# Recognition of the ArdA sheet by a helical minibinder

The target was the antirestriction protein ArdA from Bacillota: MAEMKVFVINLDEQEKDTGCAWFTLPCNIEALKQSIGLPPDSDRYLISDYDFPFEILQDTDLDLLNNVCLAISESEIPHEDIPAIQREWFSNLQELEAGFCNITYHRNCSDMEKTSEHFLCVHGRFYEYNE

The starting design was a 73-residue minibinder: NEELMELTRAYLRYAQAVKERYPGLAPEVDRVLVAGARTSTYYLVKRDYDKFREAFAEARRLFEELAELARGQ

Backbone model:
């Protein structure tokens, strides 16, 4: 079961115990920033490590990443299937955020014969993507 | 230097796992996290590889102390 955790560093407060921490996403990003000494609108942070189903760039926008994590958490899609879905249909995190709502998880394979040519099977689960 | 950066990431993950399992070790965990954050910044942002290696040595020392404490739990 893949987690969704990031280690975030305040680039302006690296020498204090309060300048970095691990966070589980989704979370309140304003509270995240406050807990490591960042103003709520600051971009002065770095994601130096993570535990995620997919790779994350160090300069990834936390709000964007958090929105993706929220969508995943609210869905019935297992976290372990997200890497294959991302590789198949999305070139980057922005596309995943924008297109996540277009993914249909088909719980009955017989129904899928009637719906689409844009089909993906991951670990015995069936997904369809339609814009 | 890339191997040392990978070790630094491993120390950060280990420290967090210790904090979740043994909340009473939080101060010792936090010292490792801060040292790893400094090490990461010298490598990834400042590109100061001499200071990176110095910071890494301190992070490793703190990691080893934490590991010994965790083993005694």
């Amino acid at each position: 079961m893949a987690e969704m955790k990031v280690f975030v560093i305040n680039l302006d407060e690296q020498e204090k115990d309060t300048g970095c921490a691990w966070f589980t996403l989704p979370c309140n990003i304003e509270a995240l920033k406050q807990s490591i000494g960042l103003p709520p609108d600051s971009d002065r942070y770095l994601i130096s490590d993570y535990d995620f189903p997919f790779e994350i760039l160090q300069d990834t926008d936390l709000d964007l990443l958090n929105n993706v994590c929220l969508a995943i958490s609210e869905s019935e899609i297992p976290h372990e299937d997200i890497p294959a879905i991302q590789r198949e249909w999305f070139s980057n995190l922005q596309e995943l955020e924008a297109g996540f709502c277009n993914i249909t998880y088909h719980r009955n394979c017989s129904d899928m014969e009637k719906t689409s040519e844009h089909f993906l099977c991951v670990h015995g689960r069936f997904y369809e993507y339609n814009e | 230097n890339e191997e040392l950066m990978e070790l630094t990431r491993a120390y950060l993950r280990y420290a967090q796992a210790v904090k979740e399992r043994y909340p009473g070790l939080a101060p010792e965990v936090d010292r490792v996290l801060v040292a790893g954050a400094r090490t990461s910044t010298y490598y990834l942002v400042k590109r100061d590889y001499d200071k990176f290696r110095e910071a890494f040595a301190e992070a490793r020392r703190l990691f080893e102390e934490l590991a010994e404490l965790a083993r005694g739990q």

ArdA's strands presented a hydrophobic patch of Phe7, Ile9, Cys20, Trp22 and Leu46, alongside polar Lys5, Ser48 and Asp49. Its loops added Leu11, Gln14 and Gln58. The binder's first helix lay by Trp22 and the polar strand residues, while its second crossed the patch toward Gln58.

All structures and binding effects here were computed rather than measured, and may be mistaken.

## 1. Mutant K46Y

Binder Lys46, on helix 2, had no lasting contact with ArdA. With tyrosine there, the modelled interaction became much stronger, and this mutant became the reference. The ring only grazed ArdA Leu11, while binder Val34 and Thr41 lost their contacts with ArdA Asp17 and Gln14, respectively. The contacts did not explain the gain.

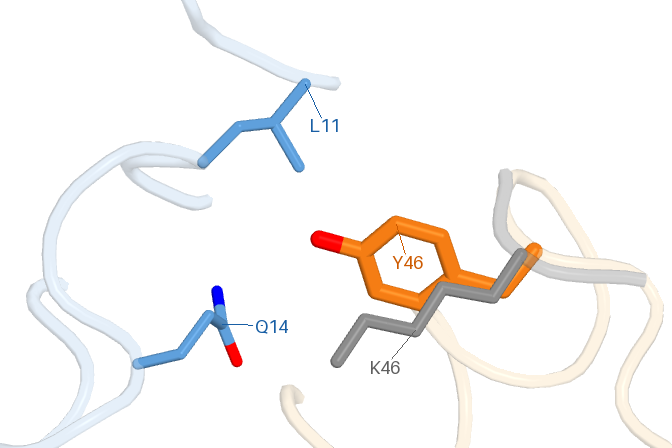
K46Y near ArdA Leu11 and Gln14, with the old side chain gray, the new one orange and target residues blue. Only one of the repeated predictions is pictured each time, with dashes for its possible hydrogen bonds; a bond that most other predictions lack is treated as absent in the text.

## 2. Mutant Y46D

Aspartate replaced the tyrosine that grazed ArdA Leu11. The modelled interaction held steady, and the reference kept tyrosine. Aspartate found no regular partner, suggesting that the earlier gain owed more to removing lysine than to adding a ring.

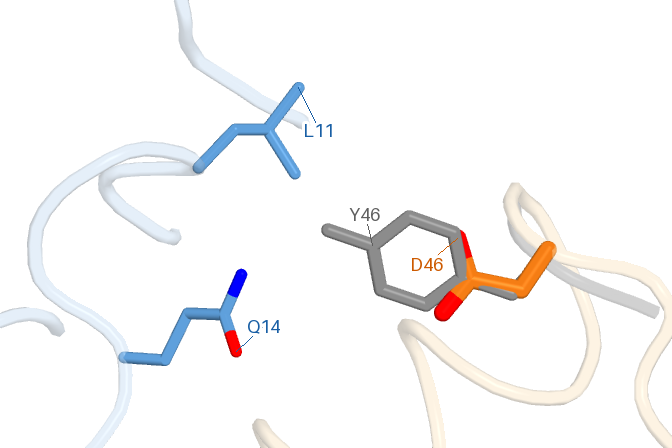
Y46D near ArdA Leu11 and Gln14.

## 3. Mutant E20I

Glu20 of helix 1, in light contact with ArdA Lys5, became isoleucine. This greatly weakened the modelled interaction. Isoleucine made no stable contact and the binder shifted, perhaps because a charge attraction had helped to position it.

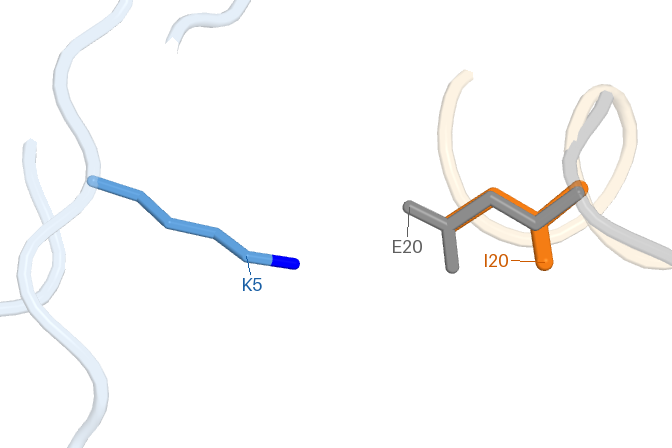
E20I beside ArdA Lys5.

## 4. Mutant E20Q

Glutamine preserved the shape of the glutamate near ArdA Lys5 but removed its charge. The modelled interaction was much weaker. Glutamine still brushed the lysine, so both mutations pointed to the negative charge as the useful feature.

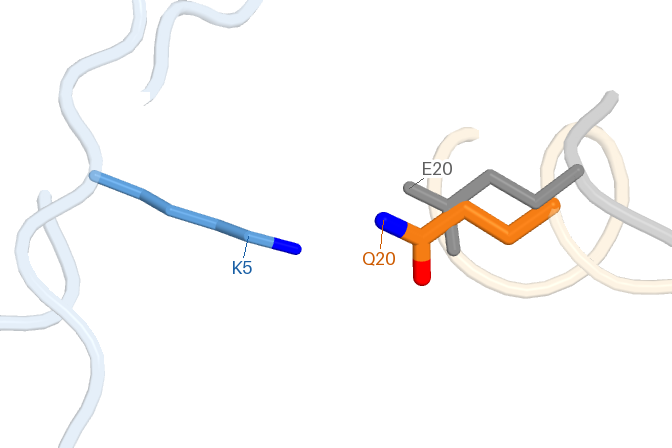
E20Q beside ArdA Lys5.

## 5. Mutant R13H, S40Y, L44I

Binder Arg13 lay against ArdA Trp22, formed a salt bridge with Asp49 and hydrogen-bonded to the Tyr50 backbone. On helix 2, Ser40 skimmed ArdA Ile9 and Ser48, and Leu44 rested on ArdA Leu46, Ser48 and Gln58.

Together, the mutations made the modelled interaction far weaker. Tyr40 packed against serine's former neighbours, but Ile44 retained only a glancing contact with ArdA Gln58. His13 still met ArdA Trp22 and hydrogen-bonded to Asp49, without a salt bridge, and binder Arg9 lost its bond to the ArdA Ser48 backbone. Either the polar losses or the poorer packing could have been responsible.

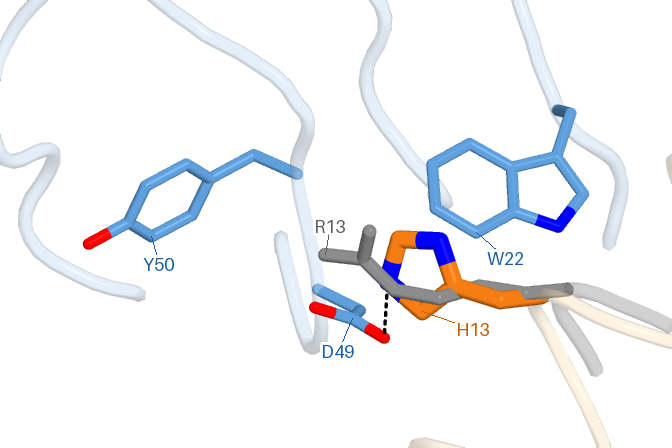
R13H with ArdA Trp22, Asp49 and Tyr50.

## 6. Mutant E2F, Y22F, L44M

The binder's Glu2 (helix 1) and Tyr22 (a loop) had no persistent target contacts, whereas Leu44 met ArdA Leu46, Ser48 and Gln58. The modelled interaction grew stronger, and all three mutations entered the reference. Methionine kept leucine's partners, and neither phenylalanine engaged ArdA. The flexible methionine may have fitted better, but no single mutation could be credited.

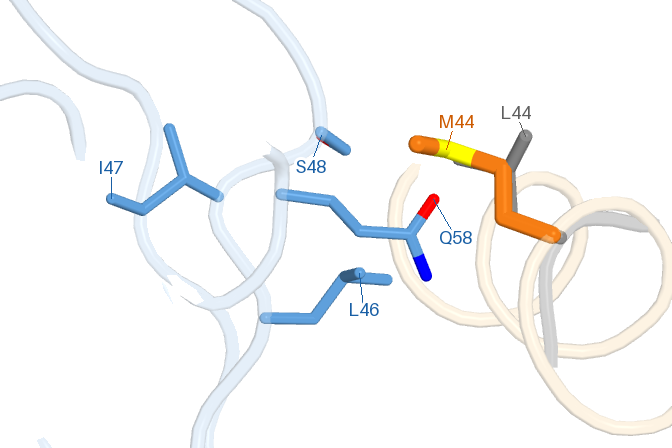
L44M among ArdA Leu46, Ile47, Ser48 and Gln58.

## 7. Mutant T41I

In the new reference, Thr41 of helix 2 leaned on ArdA Gln14. Isoleucine left the modelled interaction essentially unchanged and was not retained. It touched ArdA Ile9 and Leu11 instead, apparently an even exchange.

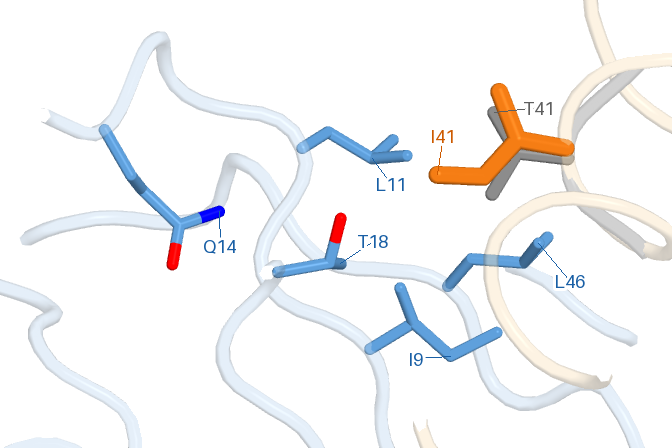
T41I with ArdA Ile9, Leu11 and Gln14.

## 8. Mutant Q16V

Gln16 of helix 1, which lay against ArdA Trp22, became valine. The modelled interaction weakened sharply, and the binder could not be placed reliably. A short, β-branched side chain may have failed to reach the indole ring, or suited the helix less well.

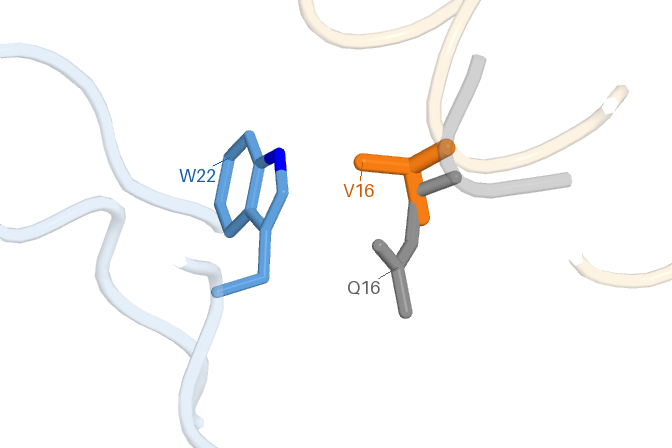
Q16V beside ArdA Trp22.

## 9. Mutant Q16M, A37H, M44I

Binder Gln16 touched ArdA Trp22; Ala37, on helix 2, nestled against ArdA Phe7, Ile9 and Cys20; and Met44 met ArdA Leu46, Ser48 and Gln58. Replacing all three gave a much weaker modelled interaction, with no dependable binding geometry. Crowding by histidine in alanine's small space was one plausible cause.

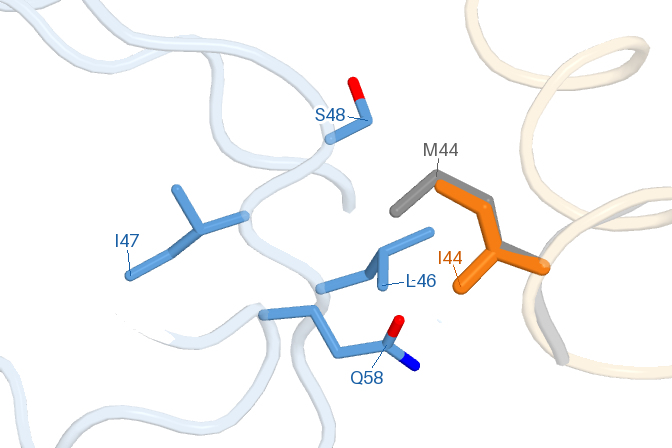
M44I, overlaid on the reference pose, near ArdA Leu46, Ser48 and Gln58.

## 10. Mutant L12V, L33M, V34H

Leu12 (helix 1) and Leu33 (helix 2) both contacted ArdA Phe7, and the Leu12 backbone hydrogen-bonded to ArdA Trp22. Binder Val34 skimmed ArdA Lys16, Thr18 and Cys20.

The modelled interaction became weaker. In a shifted pose, Met33 engaged ArdA Trp22, and His34 reached ArdA Phe7, Cys20 and Asp17. However, Val12 lost contact, binder Arg9 left ArdA Ser48 and Asp49, and Arg13 came off the target's tryptophan. The new contacts seemingly could not repay these losses on helix 1.

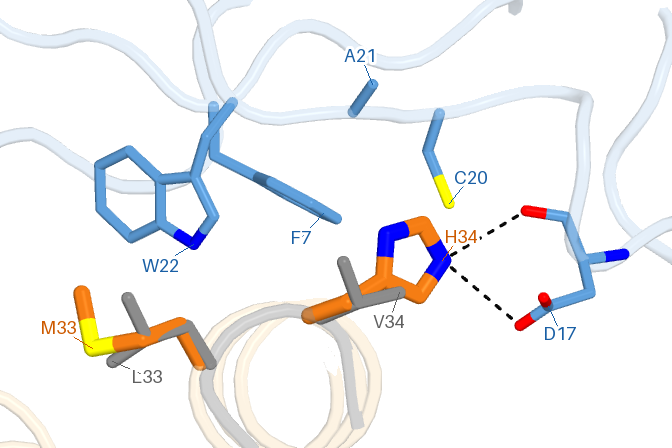
V34H and L33M near ArdA Phe7, Asp17, Cys20 and Trp22, with the old binder overlaid on the new pose.

## 11. Mutant R9A, L12M, A37Y

Arg9 of helix 1 bonded to the ArdA Ser48 backbone and lay against Asp49, while binder Leu12 and Ala37 shared ArdA Phe7. The mutant's modelled interaction was far weaker and its placement uncertain. Losing arginine's hydrogen bond or forcing a ring into alanine's space could each have contributed.

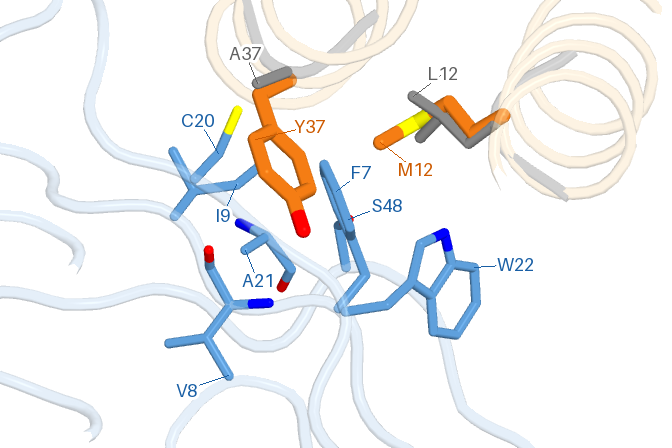
A37Y and L12M, overlaid on the reference pose, near ArdA Phe7, Ile9, Cys20 and Trp22.

## 12. Mutant R9M, R13K, L33F

These mutations replaced both binder arginines beside ArdA Asp49 and a leucine resting on ArdA Phe7. A large weakening of the modelled interaction followed, and no credible pose emerged. Lysine kept a positive charge, so the arginines' hydrogen-bonding geometry may have mattered, although the added phenylalanine could also have interfered.

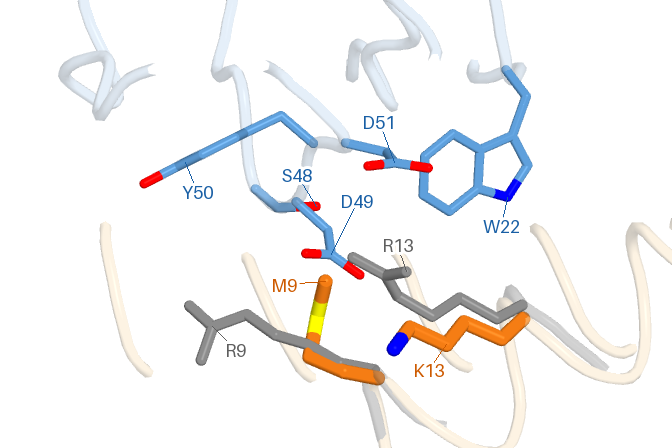
R13K and R9M, overlaid on the reference pose, near ArdA Trp22, Ser48, Asp49 and Tyr50.

## 13. Mutant V34R, T41I, M44L

Along helix 2, Val34 brushed ArdA Lys16, Thr18 and Cys20, Thr41 met ArdA Gln14, and Met44 covered ArdA Leu46, Ser48 and Gln58. The modelled interaction stayed about the same, and the reference stood. Arg34 reached ArdA Asp17, Ile41 again found ArdA Ile9 and Leu11, and Leu44 kept methionine's partners. Methionine thus appeared dispensable, at least in this combination.

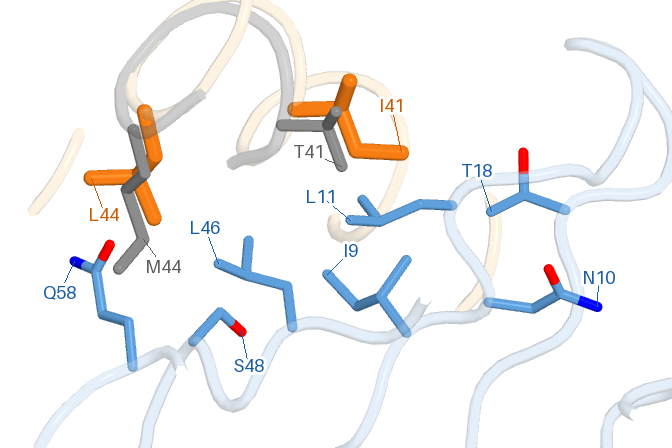
M44L and T41I with ArdA Ile9, Leu11, Leu46, Ser48 and Gln58.

## 14. Mutant R13E, A37L, V45L

Binder Arg13 paired with ArdA Asp49, Ala37 faced the hydrophobic patch, and Val45 of helix 2 touched ArdA Leu46. With all three changed, the modelled interaction was much weaker and the pose unresolved. Glutamate may have repelled the aspartate, and either leucine may have crowded the interface.

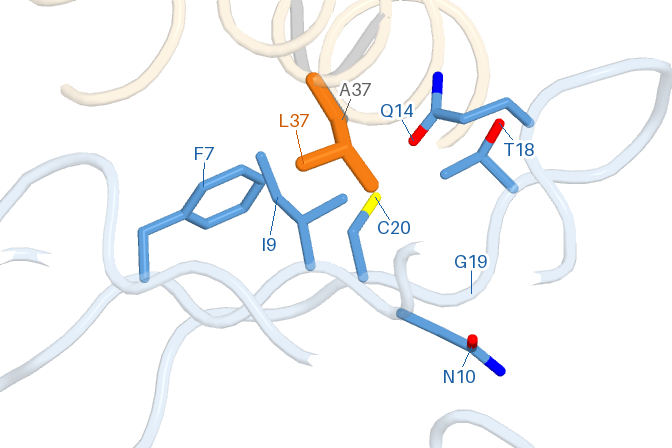
A37L, overlaid on the reference pose, near ArdA Phe7, Ile9 and Cys20.

## 15. Mutant T41V

Valine exchanged the hydroxyl of binder Thr41, beside ArdA Gln14, for a methyl group. No appreciable change in the modelled interaction resulted, so threonine stayed. Valine kept that neighbour and added ArdA Ile9 and Leu11, suggesting that extra packing here was worth little.

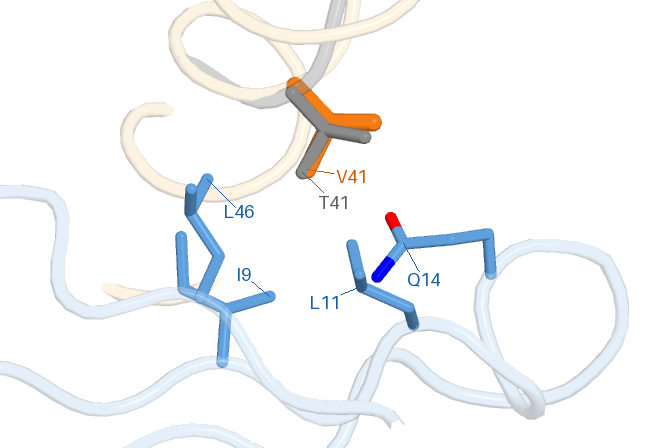
T41V with ArdA Ile9, Leu11, Gln14 and Leu46.

## 16. Mutant L12H

Binder Leu12 rested on ArdA Phe7 and bonded through its backbone to ArdA Trp22. Histidine weakened the modelled interaction. The phenylalanine contact survived, but the hydrogen bond disappeared, as did the salt bridge from binder Glu20 to ArdA Lys5. A polar ring probably fitted this hydrophobic spot less well.

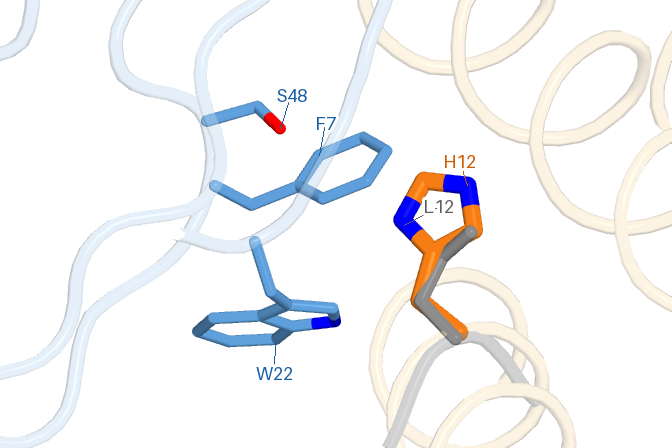
L12H with ArdA Phe7, Trp22 and Ser48.

## 17. Mutant L12I

The same leucine on ArdA Phe7 became isoleucine. The modelled interaction was comparable, and the reference kept leucine. Isoleucine packed against ArdA Phe7 and Trp22, although the backbone bond and the binder's Glu20 salt bridge were again absent. Hydrophobic bulk may have compensated.

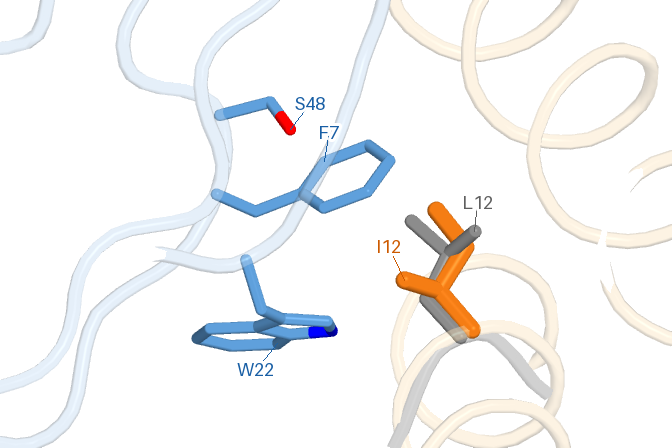
L12I with ArdA Phe7, Trp22 and Ser48.

## 18. Mutant R9A, R38E, V45L

Binder Arg9 and Arg38 (helix 2) hydrogen-bonded to the ArdA backbone at Ser48 and Gln14, respectively, and Val45 touched ArdA Leu46. The modelled interaction became far weaker, leaving no trustworthy pose. Removing two hydrogen-bond donors and adding negative charge near an acidic target offered a likely explanation, though the leucine's effect was not separated.

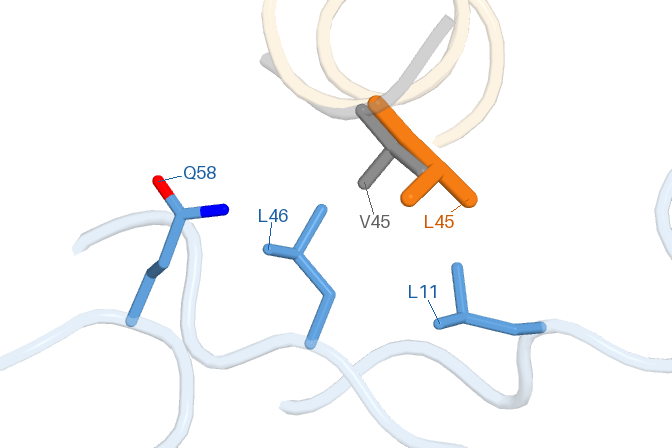
V45L, overlaid on the reference pose, near ArdA Leu11, Leu46 and Gln58.

## What ArdA asks of a binder

The best design was mutant 6, carrying E2F, Y22F, L44M and the earlier K46Y. Its interface was confidently predicted, and its modelled interaction was much stronger than that of the starting design.

Final sequence: NFELMELTRAYLRYAQAVKERFPGLAPEVDRVLVAGARTSTYYMVYRDYDKFREAFAEARRLFEELAELARGQ

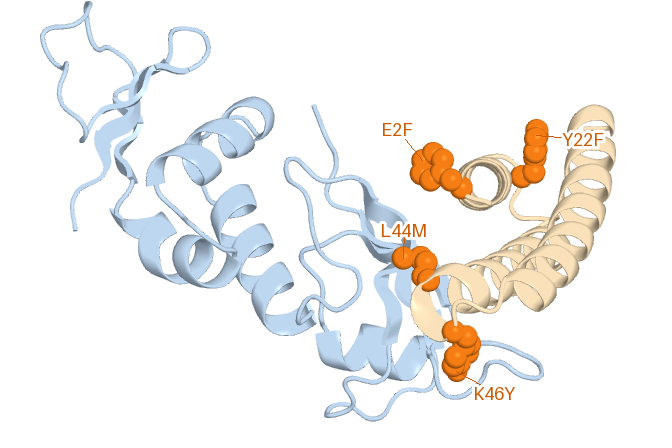
The final complex, with ArdA pale blue, the binder pale orange and side chains that differ from the start as orange spheres.

On helix 1, the predictions favoured Glu20 near ArdA Lys5, Gln16 against ArdA Trp22, and leucine or isoleucine at position 12 over ArdA Phe7. Combined mutations, which gave less direct evidence, supported keeping Arg9 and Arg13 along the target's Ser48 to Tyr50 strand.

On helix 2, similarly indirect evidence favoured a small Ala37 against the hydrophobic patch, methionine or leucine at position 44, and keeping Leu33, Arg38 and Val45. Position 41 accepted threonine, valine or isoleucine.

The predictions argued against lysine at binder position 46, a neutral residue at 20, valine at 16 and histidine at 12, and more tentatively against enlarging Ala37 or removing the interface arginines.